The surface that the binder covered on ribosomal RNA small subunit methyltransferase D from Coxiellaceae was formed by several strands and their neighbouring loops. The strands presented aromatic rings and lysines, while the loops offered hydrophobic side chains and polar backbone groups.

Target sequence: MIRHPKKRKLRIVGGKWRGRKISFPDLPTLRPTSNRIRETLFNWLHPYLKHSYCLDLFAGSGALGFESLSRGCTYSIFIDCSKSVIANLKKNASVLNATNVKFFQKTFPYNIFQGIKNTPFNIVFLDPPFYQDLINQAFFWLEKMDILAPESYIYVESEKDALLKPPKNWESYREKKTTKLFYGLFFRS

Starting sequence of the 84-residue minibinder: SAEREAAEQAERILPIALRVIEEELREEIREHGELTPEATDRVFKKAEKRFERLLKERGIPPQYYEDAQFFFNINYFEAADKLQ

The predicted pose of the binder on its target:
């Protein structure tokens, strides 16, 4: 008898789906952004979410992308390299009746589809695996692909000691540190 | 009722976008036997112009063109990726 992976749940903190739960597999590589960090982040983003296009570039459980939809973003695009993660994201979207979503199984930075070139993402979530210098690669990639709206916000979650090198036209808008991690929001103009 | 109007316009826009995308990509493959990355960009420009023209011809209010274009771009390149 094949064992099914244990499932965990997380709660959408605000917006139209406040209190609704989404599930994700209990995998060592999946650690969703905590409720407290999500509350802080979305308080920071509150004035900018309506009419926004959001990109969750390392989607995982989808906690960030689904929260943004709950709080009024127009569209959320979810990217993850794992087939099982993408399948789980689609299941959660079905449970929520989320229709303004697209899901792509792609490994950053390879072969992420060209159609997002010149697409105006207002909000981008960067929560990649720690200790792989993926955030600095994503900073460069976002500008190279020309997919950011003229005024956009980029969320970063990283190990505490990461050396972040954002482009010169980006400025730190908000940031916080815990004992283990850094999280912050850059404004790009 | 702004939300109702936006939903109604989205329902009008979706089939226009998907039809243009299908027809243009199918024609490229029919003509050249495959869809190369270089052809994907060329076909996109042609398809985009046709889509913009159809939005105007069908009387889609201009305030929805930004959302329509975003929707078109995402669906075009998703479809093209599947054909490669």
């Amino acid at each position: 008898m094949i064992r099914h992976p244990k499932k965990r749940k997380l709660r959408i903190v605000g917006g139209k789906w406040r209190g609704r739960k989404i599930s994700f597999p209990d995998l060592p590589t999946l650690r969703p952004t905590s409720n407290r960090i999500r509350e802080t982040l979305f308080n920071w983003l509150h004035p900018y979410l309506k009419h926004s296009y959001c990109l969750d570039l390392f989607a995982g459980s989808g906690a960030l992308g689904f929260e943004s939809l709950s709080r009024g973003c127009t569209y959320s695009i979810f990217i993850d390299c794992s087939k099982s993660v993408i399948a789980n994201l689609k299941k959660n979207a079905s449970v929520l009746n989320a229709t303004n979503v697209k899901f792509f199984q792609k490994t950053f930075p390879y072969n992420i589809f060209q159609g997002i070139k010149n697409t105006p993402f207002n909000i981008v979530f960067l929560d990649p695996p720690f200790y792989q210098d993926l955030i600095n690669q994503a900073f460069f990639w976002l500008e190279k692909m020309d997919i950011l709206a003229p005024e956009s916000y980029i969320y970063v979650e990283s190990e505490k000691d990461a050396l972040l090198k954002p482009p010169k036209n980006w400025e730190s808008y908000r940031e916080k540190k815990t004992t283990k991690l850094f999280y912050g929001l850059f404004f790009r103009s | 009722s702004a939300e109702r109007e936006a939903a109604e316009q989205a329902e009008r826009i979706l089939p226009i976008a998907l039809r243009v995308i299908e027809e243009e990509l199918r024609e490229e493959i029919r003509e050249h036997g495959e869809l190369t990355p270089e052809a994907t960009d060329r076909v996109f420009k042609k398809a985009e112009k046709r889509f913009e023209r159809l939005l105007k011809e069908r009387g889609i209010p201009p305030q929805y063109y930004e959302d329509a274009q975003f929707f078109f771009n995402i669906n075009y390149f998703e479809a093209a990726d599947k054909l490669q």

All structures and outcomes here were computed, and none was confirmed by experiment.

The binder lay against this surface by its third helix, which held every edited position except 40 and 44, both in the second helix. Each variant was made from the incumbent, the best design up to that point, and compared with it.

The first variant combined p.Asn73Tyr and p.Asp81Gln. Binder Asn73 had only grazed target Thr119, whereas Asp81 had formed a salt bridge with target Lys106. The pair seemed to leave predicted affinity lower, and the starting design remained the incumbent. The variant could not be placed reliably on the target. Either the lost charge or the added bulk might have been responsible.

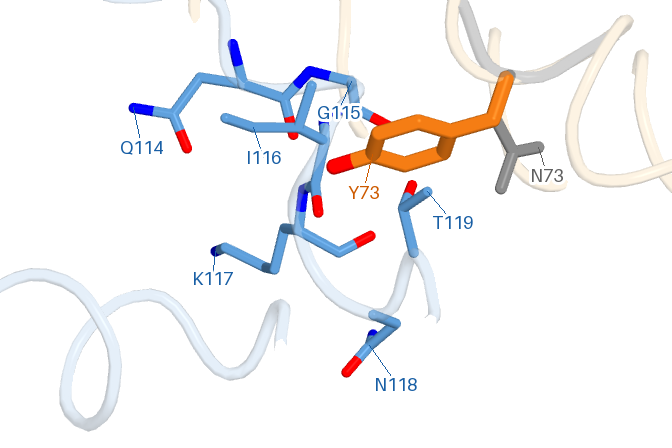
The p.Asn73Tyr edit laid onto the earlier pose, with the old side chain gray, the new one orange and target residues Gln114 to Thr119 blue. Throughout, dashed lines are the polar contacts of just the one model drawn; some don't hold up in repeat predictions, and the text doesn't count them.

Next came p.Glu66Arg with p.Phe77Glu. Binder Glu66 had brushed target Tyr53 and Pro120, and Phe77 had rested against target Gln114 and Gly115. With these edits, the modelled association improved greatly, and both were carried forward. Arg66 lay against target Tyr53 and hydrogen-bonded to it and to the backbone of His51. Glu77 met target Ile112, Phe113 and Ile116, bonding to the Phe113 backbone, while binder Phe44 gained contact with Ile116. The arginine's reach and hydrogen-bond donors offered a plausible explanation, although the two edits' contributions could not be separated.

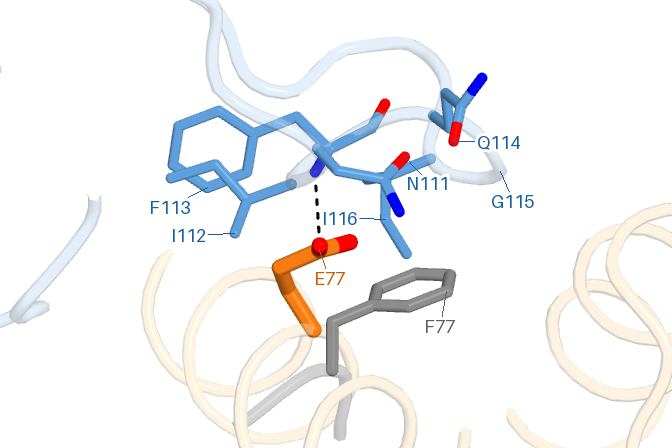
The p.Phe77Glu edit beside target residues Asn111 to Ile116.

The edit p.Phe44Gln replaced the binder ring that now leaned on target Ile116. Its introduction gave looser predicted binding, so Phe44 stayed. Gln44 touched target Gly115 instead, and binder Asn73 lost a hydrogen bond to the backbone of target Asn118. A polar amide was probably a poorer cover for the isoleucine than an aromatic ring.

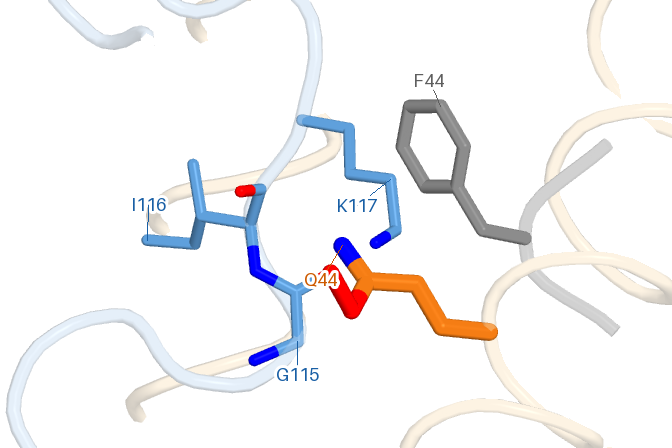
The p.Phe44Gln edit near target Gly115, Ile116 and Lys117.

In p.Asp67Arg, a long cation replaced the short binder carboxylate that had hydrogen-bonded to target Tyr53. Following this edit, the binder was predicted to bind far more weakly, and Asp67 was retained. No dependable arrangement of the complex emerged. Arginine presumably could not accept the tyrosine's hydrogen bond, and it may also have repelled binder Arg66.

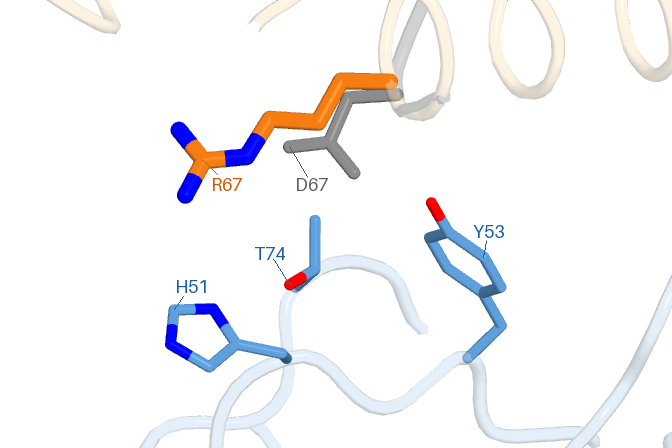
The p.Asp67Arg edit laid onto the earlier pose, with target His51, Tyr53 and Thr74.

Another variant joined p.Thr40Ser to p.Glu77Gln. Binder Thr40 had scarcely reached target Gly115, while Glu77 had sat among target Ile112, Phe113 and Ile116. Against the incumbent, this variant won on predicted affinity and took its place. Ser40 made no persistent contact. Gln77 fitted against target Phe104, Phe113 and Ile116 and hydrogen-bonded to the Gln114 backbone. Removing a charge from hydrophobic surroundings was a likely benefit, though a contribution from the serine could not be excluded.

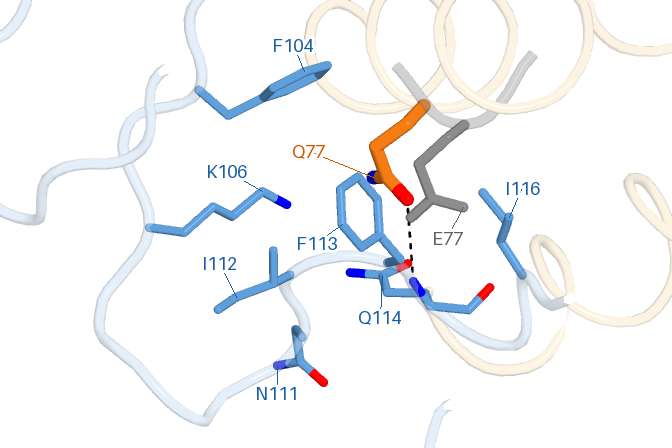
The p.Glu77Gln edit among target Phe104, Phe113, Gln114 and Ile116.

The edits p.Gln69His and p.Glu78Asp followed. Binder Gln69 had made glancing contact with target Asn118, and Glu78 had lain along target Lys102 and Phe104, pairing its charge with the lysine. Computed affinity appeared to end up lower, and neither edit was kept. His69 found no lasting partner, while Asp78 preserved the salt bridge and the Phe104 contact. Binder Glu3 gained a salt bridge to target Lys50, but binder Phe44 lost target Ile116, and binder Ile74 and Gln77 both lost target Phe113. The shorter acid may have shifted the binder at the expense of hydrophobic packing, but it was not tested alone.

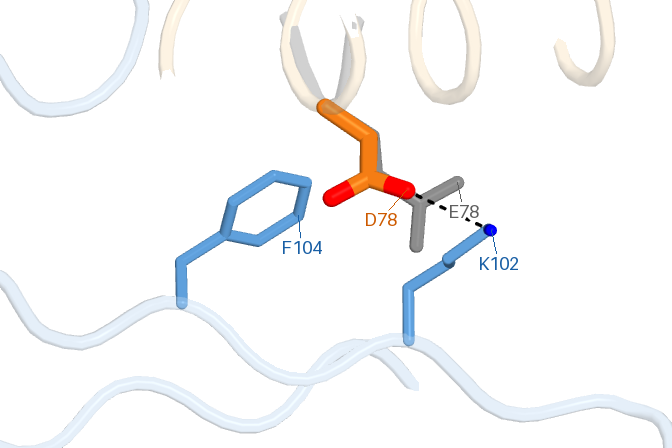
The p.Glu78Asp edit beside target Lys102 and Phe104.

The single edit p.Gln77Ile removed the binder amide that had touched target Phe104, Phe113 and Ile116 and bonded to the Gln114 backbone. With isoleucine, the modelled association improved, and this variant became the incumbent. The new side chain nestled among target Phe104, Ile112, Phe113 and Ile116. Burying hydrocarbon in this cluster apparently outweighed the loss of both the hydrogen bond and the contacts of binder Ile74 with target Phe104 and Phe113.

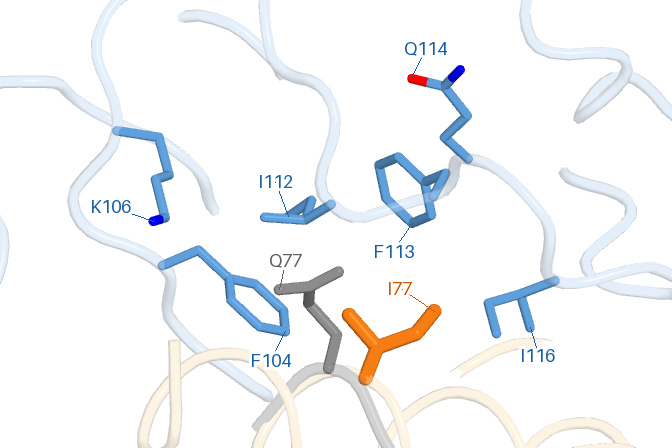
The p.Gln77Ile edit among target Phe104, Ile112, Phe113 and Ile116.

Binder Phe71, which had rested on target Tyr75, was shortened by p.Phe71Val. When valine was introduced, predicted binding held about steady, and the incumbent stood. Val71 still touched the tyrosine, suggesting that a modest nonpolar side chain sufficed there.

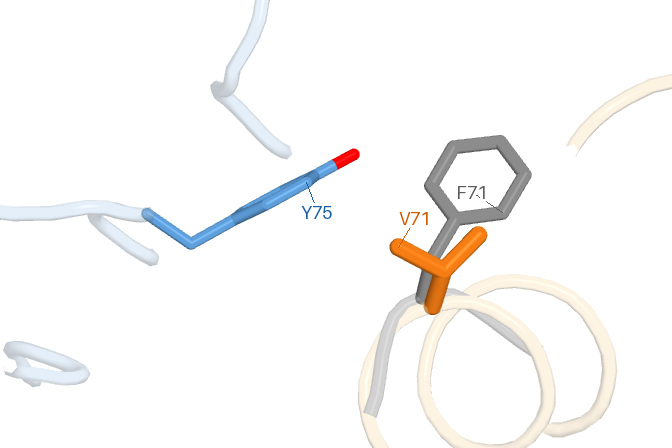
The p.Phe71Val edit beside target Tyr75.

The edit p.Ile77Glu returned a carboxylate to the binder position surrounded by target Phe104, Ile112, Phe113 and Ile116. After this change, the binder was expected to bind much more weakly, and isoleucine was kept. Glu77 touched the first three but not Ile116, which also lost contact with binder Tyr76, although binder Ile74 regained target Phe113. The probable cost lay in stripping water from a charge among nonpolar groups. In retrospect, the earlier gain that accompanied this glutamate may have owed much to Arg66.

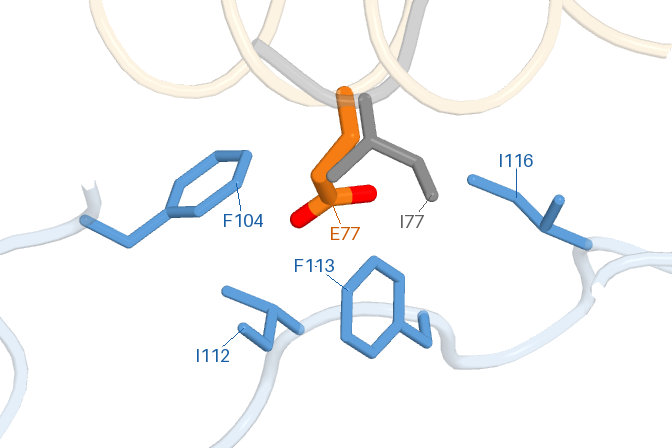
The p.Ile77Glu edit among target Phe104, Ile112, Phe113 and Ile116.

Two leucines entered through p.Phe70Leu and p.Ile77Leu. Binder Phe70 had spanned target Tyr53, Tyr75, Thr119 and Phe121, while binder Ile77 had occupied the hydrophobic cluster. Against the incumbent, the variant lost heavily on predicted affinity and was set aside. Leu70 reached only target Tyr53 and Pro120, Leu77 missed target Ile112, and binder Arg66 lost hydrogen bonds to target His51 and Tyr53. New contacts from binder Ile74 to target Tyr75 and binder Asp81 to target Phe104 did not compensate. The ring may have both filled its site and steadied the arginine, though either leucine could have contributed to the loss.

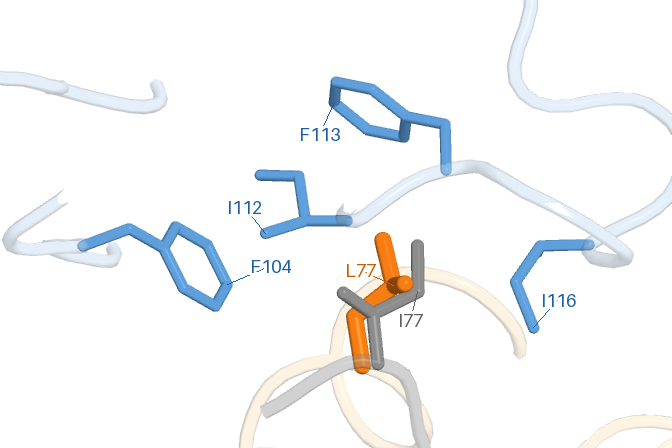
The p.Ile77Leu edit among target Phe104, Ile112, Phe113 and Ile116.

With p.Ile77Phe, the binder's original ring replaced the isoleucine lodged between target Phe104 and the loop. This seemed to leave computed affinity lower, so the incumbent was unchanged. Phe77 touched target Ile112, Phe113 and Ile116 but not Phe104, implying that shape mattered as well as hydrophobicity.

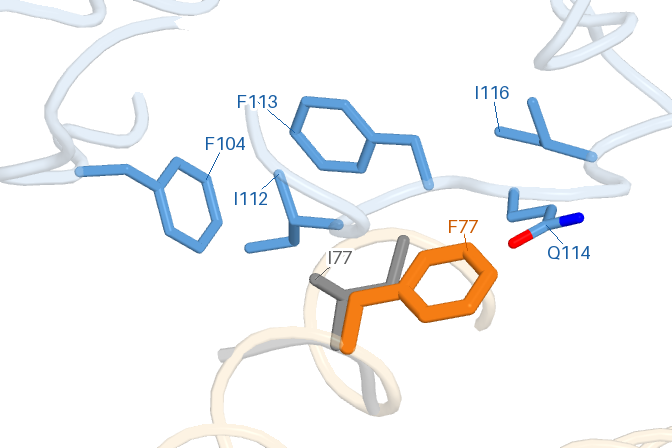
The p.Ile77Phe edit with target Phe104, Ile112, Phe113 and Ile116.

The next variant paired p.Arg66Met with p.Phe70Leu. Binder Arg66 had hydrogen-bonded to target His51 and Tyr53, and Phe70 had lain among target Tyr53, Tyr75, Thr119 and Phe121. With both replaced, the modelled association deteriorated sharply, and the edits were dropped. Met66 had no stable hold on the target, and Leu70 retained only Tyr53 and Thr119. Methionine lacked the arginine's donors and leucine the ring's breadth, so both may have been costly.

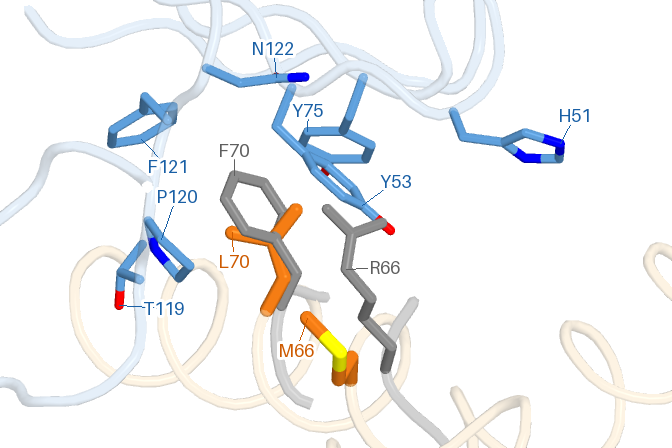
The p.Phe70Leu and p.Arg66Met edits near target His51, Tyr53, Tyr75, Thr119 and Phe121.

The edits p.Asn75Asp and p.Asp81Leu altered the partners of two target lysines: binder Asn75 had hydrogen-bonded to Lys102, and binder Asp81 had paired with Lys106. Introducing them gave far looser predicted binding, and neither was adopted. The variant's placement was too uncertain for contacts to explain the result, although leucine could not have preserved the salt bridge.

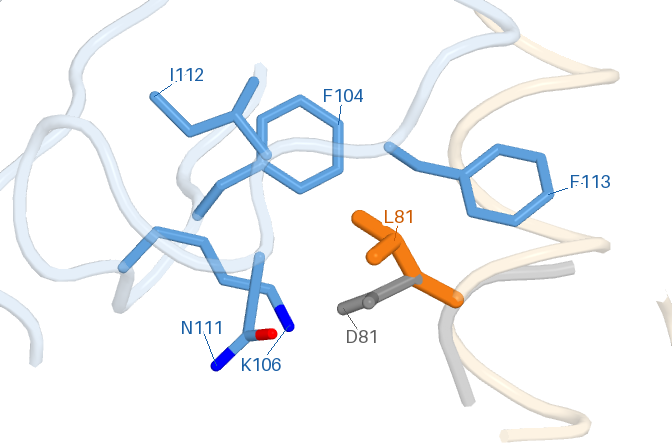
The p.Asp81Leu edit near target Phe104, Lys106 and Ile112.

In p.Ile77Val with p.Asp81Glu, the binder side chain in the hydrophobic cluster lost a carbon, and the one paired with target Lys106 gained one. Following these edits, the binder was predicted to bind more weakly, and the incumbent remained. Val77 kept target Phe104, Ile112 and Ile116 but lost Phe113, while Glu81 maintained the salt bridge and added target Ile112. Incomplete filling of the cluster was plausible, though the longer acid might also have mattered.

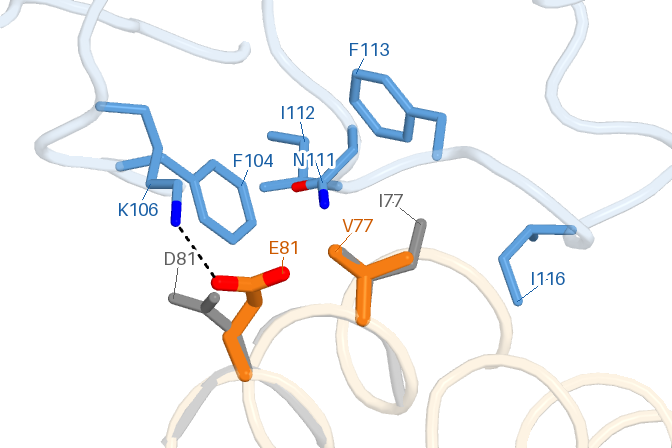
The p.Ile77Val and p.Asp81Glu edits with target Phe104, Lys106, Ile112, Phe113 and Ile116.

The pair p.Arg66Ser and p.Phe70Gly shortened the binder residue bonded to target His51 and Tyr53 and removed the ring beside target Tyr53, Tyr75, Thr119 and Phe121. Against the incumbent, this variant lost on predicted affinity by a wide margin and was not kept. No trustworthy binding geometry was obtained. Serine was probably too short to reach, and glycine may have both emptied the aromatic site and weakened the helix.

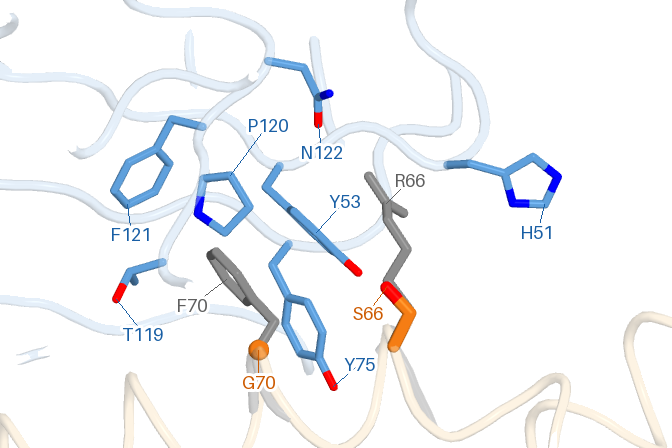
The p.Phe70Gly and p.Arg66Ser edits laid onto the earlier pose, with target His51, Tyr53, Tyr75 and Phe121.

The best design overall carried p.Thr40Ser, p.Glu66Arg and p.Phe77Ile relative to the start. Its predicted binding was far better, and its interface was modelled with confidence.

Final sequence: SAEREAAEQAERILPIALRVIEEELREEIREHGELTPEASDRVFKKAEKRFERLLKERGIPPQYYRDAQFFFNINYIEAADKLQ

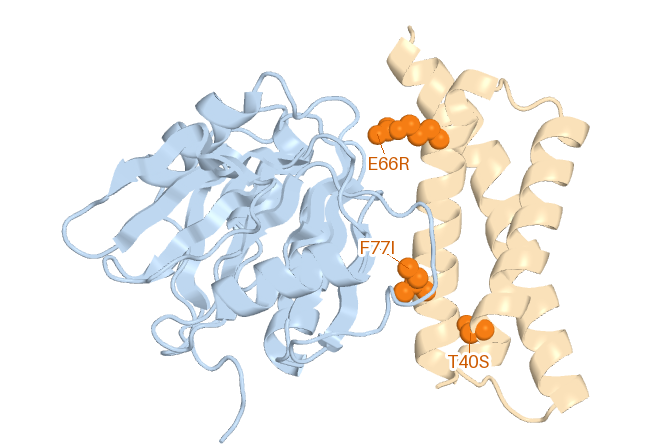
The final complex, with the target pale blue, the binder pale orange and side chains that differ from the start as orange spheres.

The predictions favored a helix that filled two hydrophobic sites and flanked them with polar contacts. At binder position 77, facing target Phe104, Ile112, Phe113 and Ile116, isoleucine was preferred to glutamine, phenylalanine and especially glutamate. At position 70, among target Tyr53, Tyr75, Thr119 and Phe121, they favored phenylalanine, although smaller residues were tried only alongside other edits. Binder Phe44 was preferred to glutamine as a cover for target Ile116, whereas position 71 tolerated valine.

Around these sites, the favored binder offered Arg66 to target His51 and Tyr53, Asp67 to Tyr53, Asn75 and Glu78 to Lys102, and Asp81 to Lys106. Of these, only Asp67 was tested alone. The predictions weighed most clearly against arginine at 67 and a buried acid at 77, and, with less certain attribution, against shrinking the ring at 70, removing the donors at 66 or giving up the charge at 81.